A leucine in a loop of the target, with an aspartate as its next neighbour, lay against both CDR1 and CDR2 of the starting nanobody. The target was a pyridoxamine 5'-phosphate oxidase N-terminal domain-containing protein from the Telluria group. All structures and effects described here were computed, and none was measured by experiment.

Target sequence: MENISLDKALWVADILHRGKELVLASIRPDGTPHASTMSYANDGLRTYCAISLDSQKAHDIRQHANVAYAINTPYSSWAEIRGVSVDAKASMLHKSDELRQVSDLLLKKYPEFSHVISDTRALPWPGMLFIVLEPLFVSLLDYSKSFGHTEYFSVDPSRLAEVAL

Starting nanobody: EVQLQASGGGLVQPGGSLRLSCAASGITLSNYILSWYRQAPGKQREVVATITKSGRTFYQDSVEGRFTISRDMAKNTVYLQMNSLKPEDTAVYFCNANKGYFNGPAYWGQGTQVTVSS

Co-folded model of the target and the binder:
């Protein structure tokens, strides 16, 4: 499997930046799948979410950190169809500098959170966990090349560093 | 009116112990995610420990193994047992009760000062 090139990584990061929600696939303790829609923000190819401490997905991730997610963008013609699917490892964030970064990223993308989170200056936001989805593999759907055209890449840690900012 | 009354802070020597209490009125604590946060001068308010509605606990790395969050449903009270205290633990400690969804009910206690110095 080919490692993602810088130009493809930047393109995927742009799709992530412009997307509004992702659909997360997680594994329940009994091995059955769970799908959920989540707001997210990205820094390069890493994605970050705020989830409830009591949520089913928080429980699933504690038991099985391998997850996947998909992002679809709106389009007006077939040739404009773009999509990203990511196989990822989910981790809960605990360090103060990381929690502040995620809070800032989420509030920048969704200023609306300042109206529905009781105290956005508390880290993490009360009742929430911040999680990171670290990419392992990326599928890039690009119908501009042909119907159903898909490219599949592994993600090297050095590439993650190059697109972060 | 909902109130969270935090107490149990004080001055203690390094290596000492304190037990913080947060008694609630106007809500039933079993219906909330309960946390202790702390804030040192010039720093942001940061989570120390959390207990979920189902009773699962989470701790900041720096306090794990030394601090224990617990609750007493009959007394409608959440506790933080703090052992092996260090000067770095000096802060105002706040309890928080949160329903755990956006725009849901959430409440803060007034805070209790913990000072660890020789």
């Amino acid at each position: 499997m080919e490692n993602i090139s810088l130009d493809k990584a930047l393109w995927v990061a742009d799709i992530l930046h412009r997307g509004k929600e992702l659909v997360l696939a997680s594994i329940r303790p009994d091995g059955t799948p769970h799908a959920s829609t989540m707001s997210y923000a990205n820094d390069g190819l890493r994605t970050y979410c705020a989830i409830s401490l009591d949520s089913q997905k928080a429980h699933d991730i504690r038991q099985h950190a391998n997850v996947a997610y998909a992002i679809n963008t709106p389009y007006s013609s077939w040739a404009e169809i773009r999509g990203v699917s990511v196989d990822a490892k989910a981790s809960m964030l605990h360090k103060s500098d990381e929690l502040r970064q995620v809070s800032d990223l989420l509030l920048k993308k969704y200023p609306e959170f300042s109206h529905v989170i009781s105290d956005t200056r508390a880290l993490p936001w009360p009742g929430m966990l911040f999680i990171v989805l670290e990419p392992l593999f990326v599928s890039l759907l690009d119908y501009s090349k042909s119907f159903g055209h898909t490219e599949y890449f592994s993600v090297d840690p050095s590439r993650l560093a190059e697109v972060a900012l | 009116e909902v109130q969270l009354q935090a107490s149990g802070g004080g001055l203690v020597q390094p290596g000492g112990s304190l037990r913080l209490s947060c008694a609630a009125s106007g809500i039933t604590l079993s219906n909330y995610i309960l946390s202790w946060y702390r804030q040192a001068p010039g720093k942001q308010r940061e989570v120390v420990a959390t207990i979920t509605k189902s009773g699962r606990t989470f701790y900041q790395d720096s306090v794990e193994g030394r601090f224990t969050i617990s609750r007493d449903m009959a007394k409608n009270t959440v506790y933080l047992q703090m052992n092996s205290l260090k000067p770095e633990d000096t802060a105002v400690y706040f309890c928080n009760a949160n329903k755990g969804y956006f725009n849901g009910p959430a409440y803060w206690g007034q805070g209790t000062q913990v000072t660890v110095s020789s």

With each chain numbered sequentially, that leucine and aspartate were the target's L53 and D54. The binder's I33, T50 and F58 gathered around L53, its CDR3 reached a hydrophobic patch of target F113, V116 and I117, and its framework ran along the target loop from A122 to P126. Each variant was built on the best design so far, called the reference, and compared with it.

The change T52N, in CDR2, scored far below the starting design. The threonine had only grazed target L53 and D54. Asparagine is longer and more polar, but this variant could not be placed reliably on the target, so no contacts explained the drop.

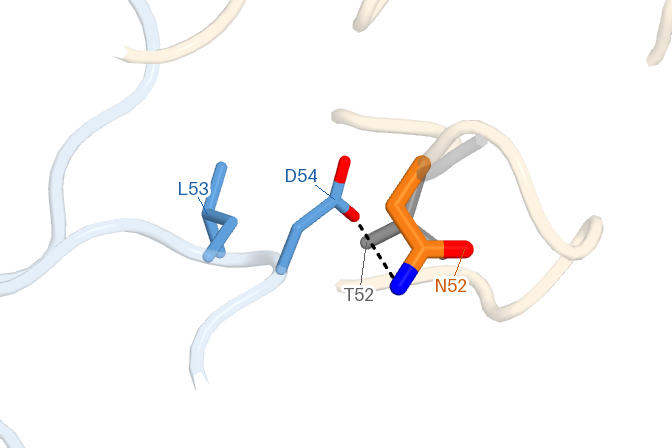
T52N is shown beside target L53 and D54, with the old side chain gray, the new one orange and the target's residues blue. Dashes in these pictures mark polar contacts in a single prediction; the text follows the consensus of the predictions, so the two can differ.

In CDR3, F102I was predicted to be harmless, scoring about level with the reference, and was not adopted. The phenylalanine had rested against target F113, V116, I117 and M128, and the smaller isoleucine reached all but M128. Binder N103 also lost its backbone hydrogen bond with target V116, and binder Y37 its packing against target P126.

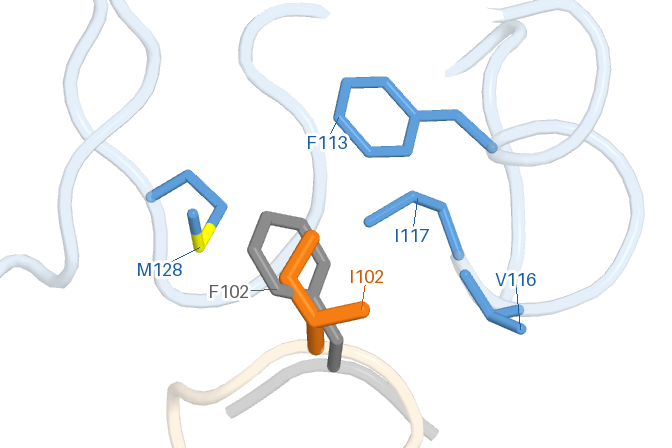
F102I is shown with target F113, V116, I117 and M128.

R56F, in CDR2, gave a better predicted binder and became the reference. The arginine had held its positive charge close to that of target R62, whereas the neutral phenylalanine just brushed that residue. With so little new contact, the gain probably owed much to the removal of repulsion.

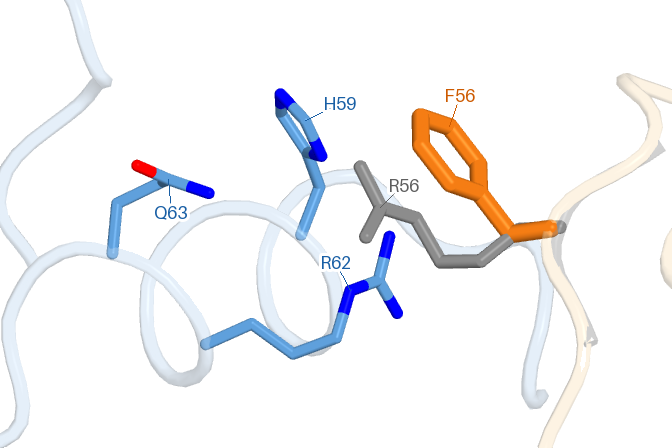
R56F is shown with target H59, R62 and Q63.

Tried again with F56 in place, F102I scored below the reference. This time the isoleucine kept target V116 and I117 but lost both F113 and M128. Binder Y37 again left target P126, while binder D61 gained contact with target H94. Thinner coverage of the hydrophobic patch may have accounted for the cost.

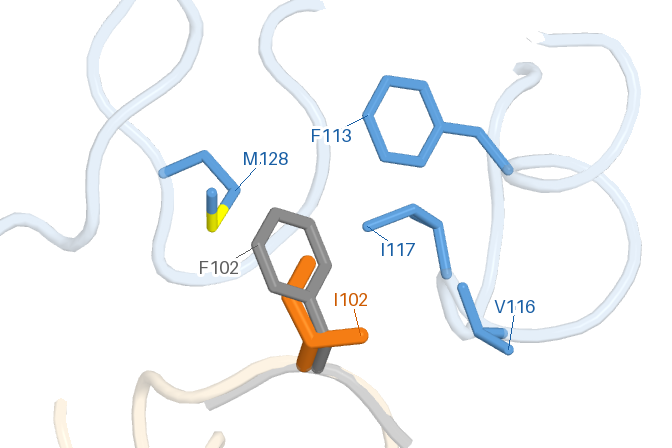
F102I is shown in the F56 background with target F113, V116, I117 and M128.

The variant combining F58Y in CDR2 with N98H and F102I in CDR3 scored above the reference, and all three changes were carried forward. The tyrosine kept the old ring's contacts with target L53 and R62, reached M92 and added a hydrogen bond to R62. Binder H98 lay against target P126 and G127 as the asparagine had, though without its hydrogen bond to the P126 backbone. Binder I102 touched target F113, I117 and M128 but not V116, and the same Y37 and N103 contacts were lost as when it was first tried. The tyrosine's hydroxyl was a plausible source of the gain, but no variant isolated it.

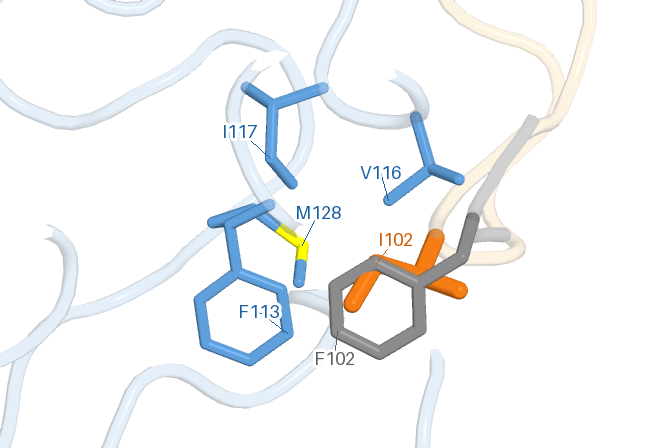
F102I is shown with target F113, V116, I117 and M128.

Together, Y58R, G100M and I102P were predicted to be very harmful, and no dependable model of the complex emerged. Arginine would have put a positive charge where the tyrosine had bonded to target R62. Methionine added bulk at a glycine whose backbone bonded to target S52, and proline would have constrained CDR3 where isoleucine met the hydrophobic patch. Any of these could have been responsible.

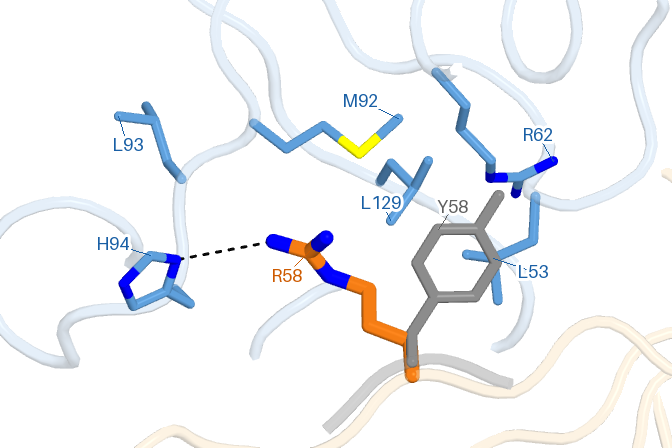
Y58R is shown with target L53, R62, M92, L93, H94 and L129.

K53R, in CDR2, made a poorer predicted binder. The lysine had packed against target D54, formed a salt bridge with it and hydrogen-bonded to it through the binder's backbone. Arginine preserved the packing and the salt bridge but lost the backbone bond, which suggested that matching the charge was not enough and that the broader side chain fitted less well.

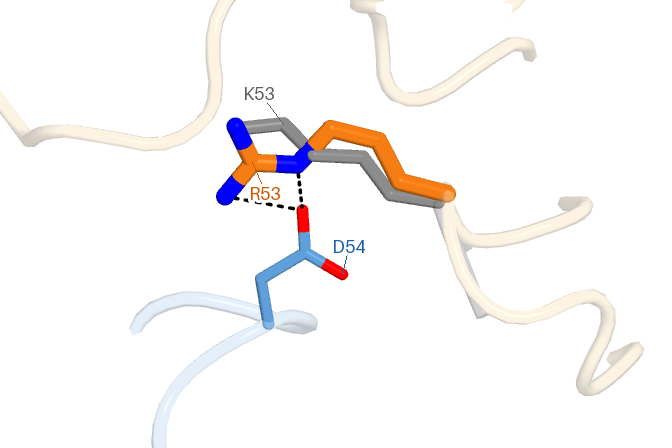
K53R is shown with target D54.

A variant carrying T52I, K53R and I102L scored far below the reference. Binder I52 lay against target L53 as the threonine now did, R53 kept all of the lysine's interactions with target D54, and L102 met target F113, I117 and M128 just as isoleucine had. The contacts therefore did not explain the result. K53R had scored lower alone, but its share here was unknown.

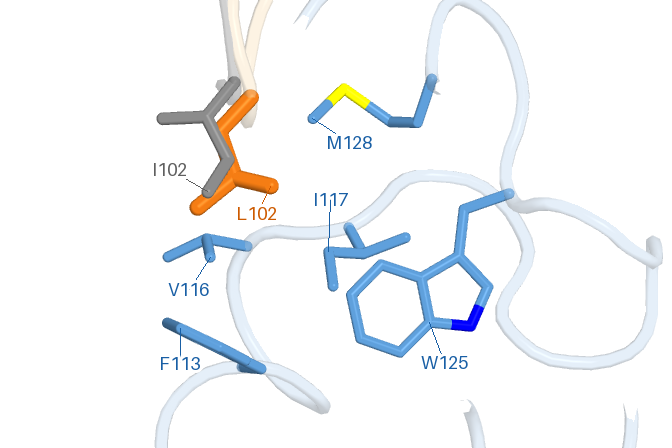
I102L is shown with target F113, V116, I117, W125 and M128.

Combining F56S, G100S and I102L produced a much poorer predicted binder, with no trustworthy placement on the target. In the reference, binder F56 had leaned on target H59 and R62, G100 had bonded to target S52, and I102 had sat on the hydrophobic patch. Serine offers little packing surface in place of a ring and allows fewer backbone shapes than glycine, but these possible costs could not be separated from any effect of the leucine.

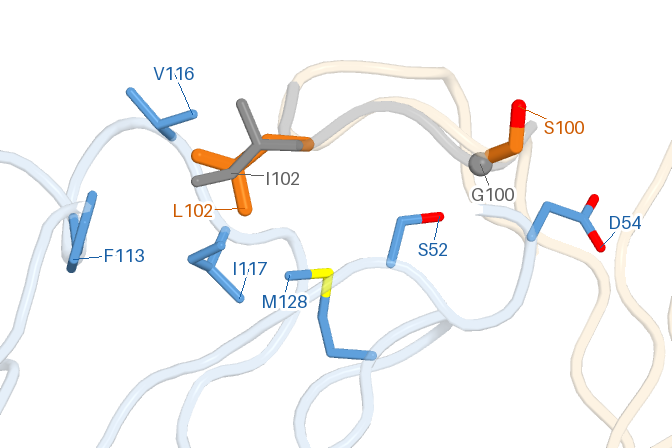
I102L and G100S are shown with target S52, D54, F113, V116, I117 and M128.

T52N, made this time on the reference containing F56, Y58, H98 and I102, was predicted to be helpful and was kept. Where threonine had simply packed against target L53, asparagine also hydrogen-bonded to the L53 backbone and to D54, a job suited to an amide that can both donate and accept. Farther away, binder Q44 gained a hydrogen bond to the backbone of target R121, and the backbone of binder Y59 gained one to target H94. The same change had scored far lower in the starting design, so its value evidently depended on the residues around it.

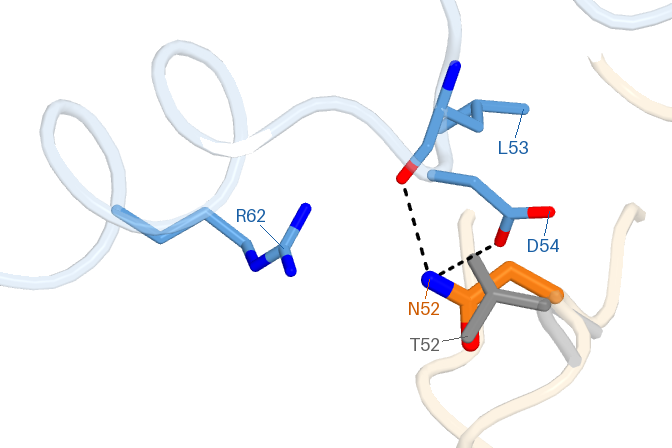
T52N is shown with target L53, D54 and R62.

In CDR1, I33F scored far below the new reference. The isoleucine had nestled against target L53, D54 and G127, spanning two loops. The variant yielded no reliable bound structure, so crowding by the larger, rigid ring remained only an inference.

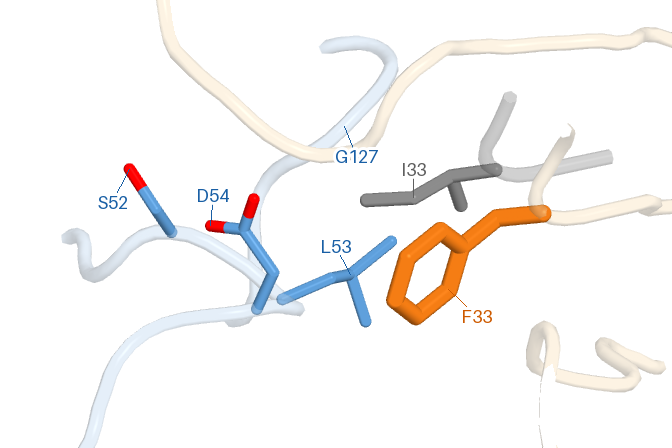
I33F is shown with target S52, L53, D54 and G127.

Lengthening the CDR2 amide with N52Q was predicted to be very harmful. Glutamine still hydrogen-bonded to the backbone of target L53 and to D54, and it packed against both. However, binder K53 lost its backbone bond to target D54, and the recently gained bonds of binder Q44 and Y59 disappeared. The extra methylene may have preserved the local bonds at the price of displacing the rest of the binder.

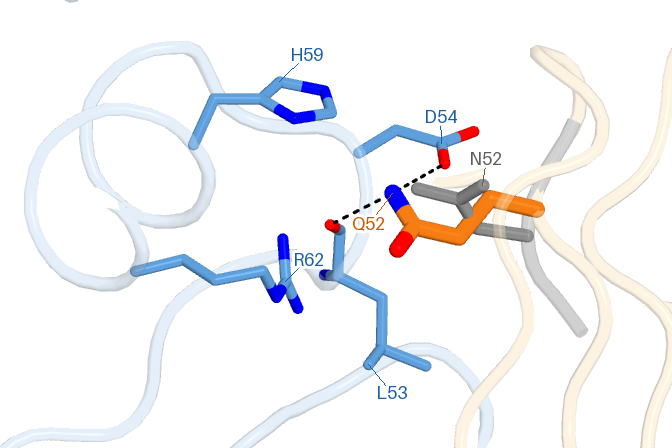
N52Q is shown with target L53, D54, H59 and R62.

N52K gave a much poorer predicted binder, whose position on the target was left uncertain. A lysine might have paired with target D54, but it is long and cannot accept hydrogen bonds. It probably could not reproduce the compact fit of asparagine against target L53 and D54.

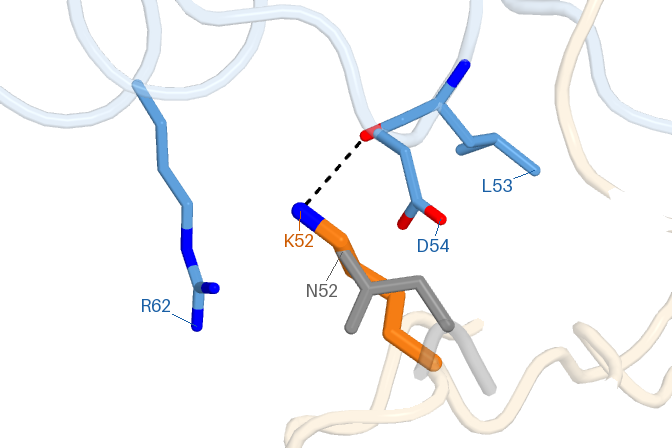
N52K is shown with target L53, D54 and R62.

With F56V, the design scored below the reference. Valine still touched target R62, and binder E46 gained packing against target S96, but the bonds from binder Q44 to target R121 and from binder Y59 to target H94 were lost. Since valine is also neutral, the ring seemed to contribute something beyond the absence of charge, perhaps a broader surface that helped seat CDR2.

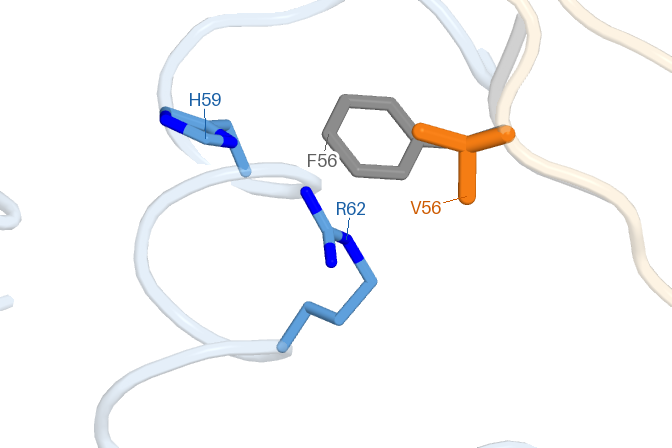
F56V is shown with target H59 and R62.

I33V, which removed one carbon from the CDR1 side chain, was predicted to be harmful. Valine held on to target L53 but no longer reached D54 or G127. Binder Y59 lost its bond to target H94, although binder I102 picked up contact with target M128. With both a larger and a smaller residue scoring lower, isoleucine appeared to match the available space.

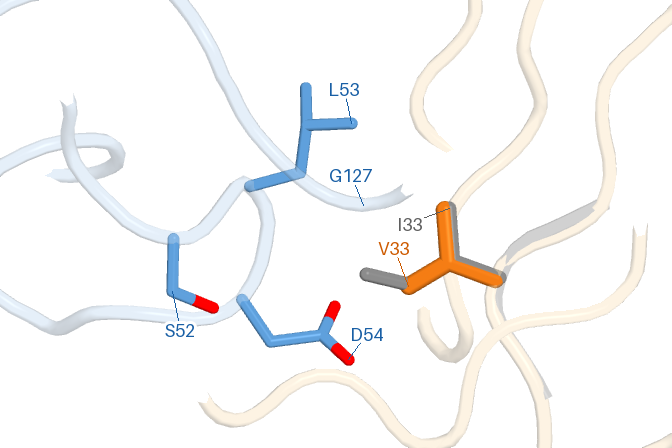
I33V is shown with target S52, L53, D54 and G127.

T50N and Y58Q in CDR2, together with N103F in CDR3, scored about the same as the reference, which was retained. Binder N50 met target L53 as threonine had. The tyrosine, by now modelled against target H94 and L129 with a hydrogen bond to the L93 backbone, gave way to a glutamine that only skimmed this surface. Binder F103 extended the asparagine's contact with target V116 to F113 and I117, while binder I102 traded target F113 for M128. Binder E46 gained packing against target S96, and the bonds to target R121 and H94 were lost. Gains in CDR3 may have offset losses in CDR2, but the changes were not tested singly.

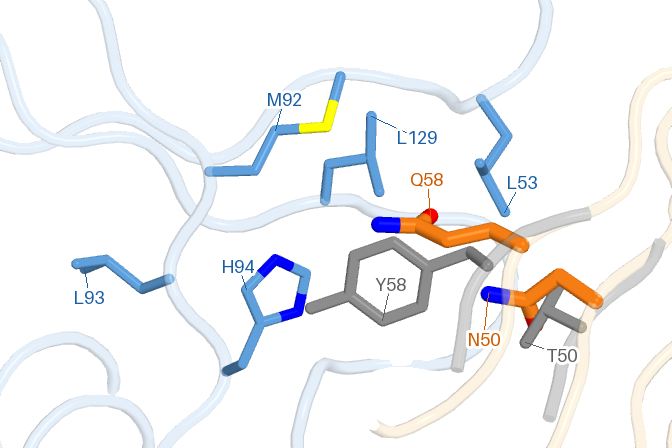
Y58Q and T50N are shown with target L53, M92, L93, H94 and L129.

The best design overall carried T52N, R56F, F58Y, N98H and F102I. It was a far better predicted binder than the starting nanobody, and its interface was modelled with confidence.

Final nanobody: EVQLQASGGGLVQPGGSLRLSCAASGITLSNYILSWYRQAPGKQREVVATINKSGFTYYQDSVEGRFTISRDMAKNTVYLQMNSLKPEDTAVYFCNAHKGYINGPAYWGQGTQVTVSS

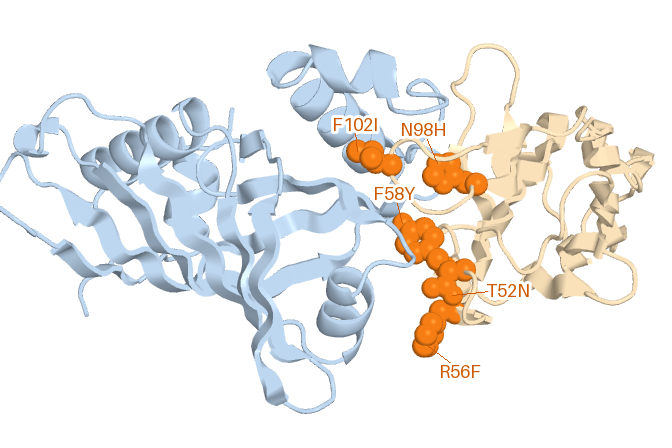
The whole final complex is shown with the target pale blue, the binder pale orange and the side chains that differ from the start as orange spheres.

The predictions favored a close fit around target L53 and D54, supplied on the binder by a medium-sized isoleucine at 33, a lysine at 53 and, once the other changes were present, a short asparagine at 52. Beside target R62 they preferred a neutral aromatic ring at binder position 56. In CDR3, G100 bonded to target S52 and a hydrophobic residue at 102 covered target F113 and I117. Binder Y58, H98 and I102 were supported only as a set, since I102 alone never helped. The unvaried framework residues Y37, Q44 to V47 and W108 formed much of the remaining interface, including backbone hydrogen bonds with target L123.

The predictions argued against arginine at binder positions 53 and 56, valine at 56, a larger or smaller residue at 33, and a side chain longer than asparagine at 52. Both variants that replaced G100 scored far lower, though each carried other changes. Above all, they favored side chains of fitting length and shape, since keeping the charge or the functional group was often not enough.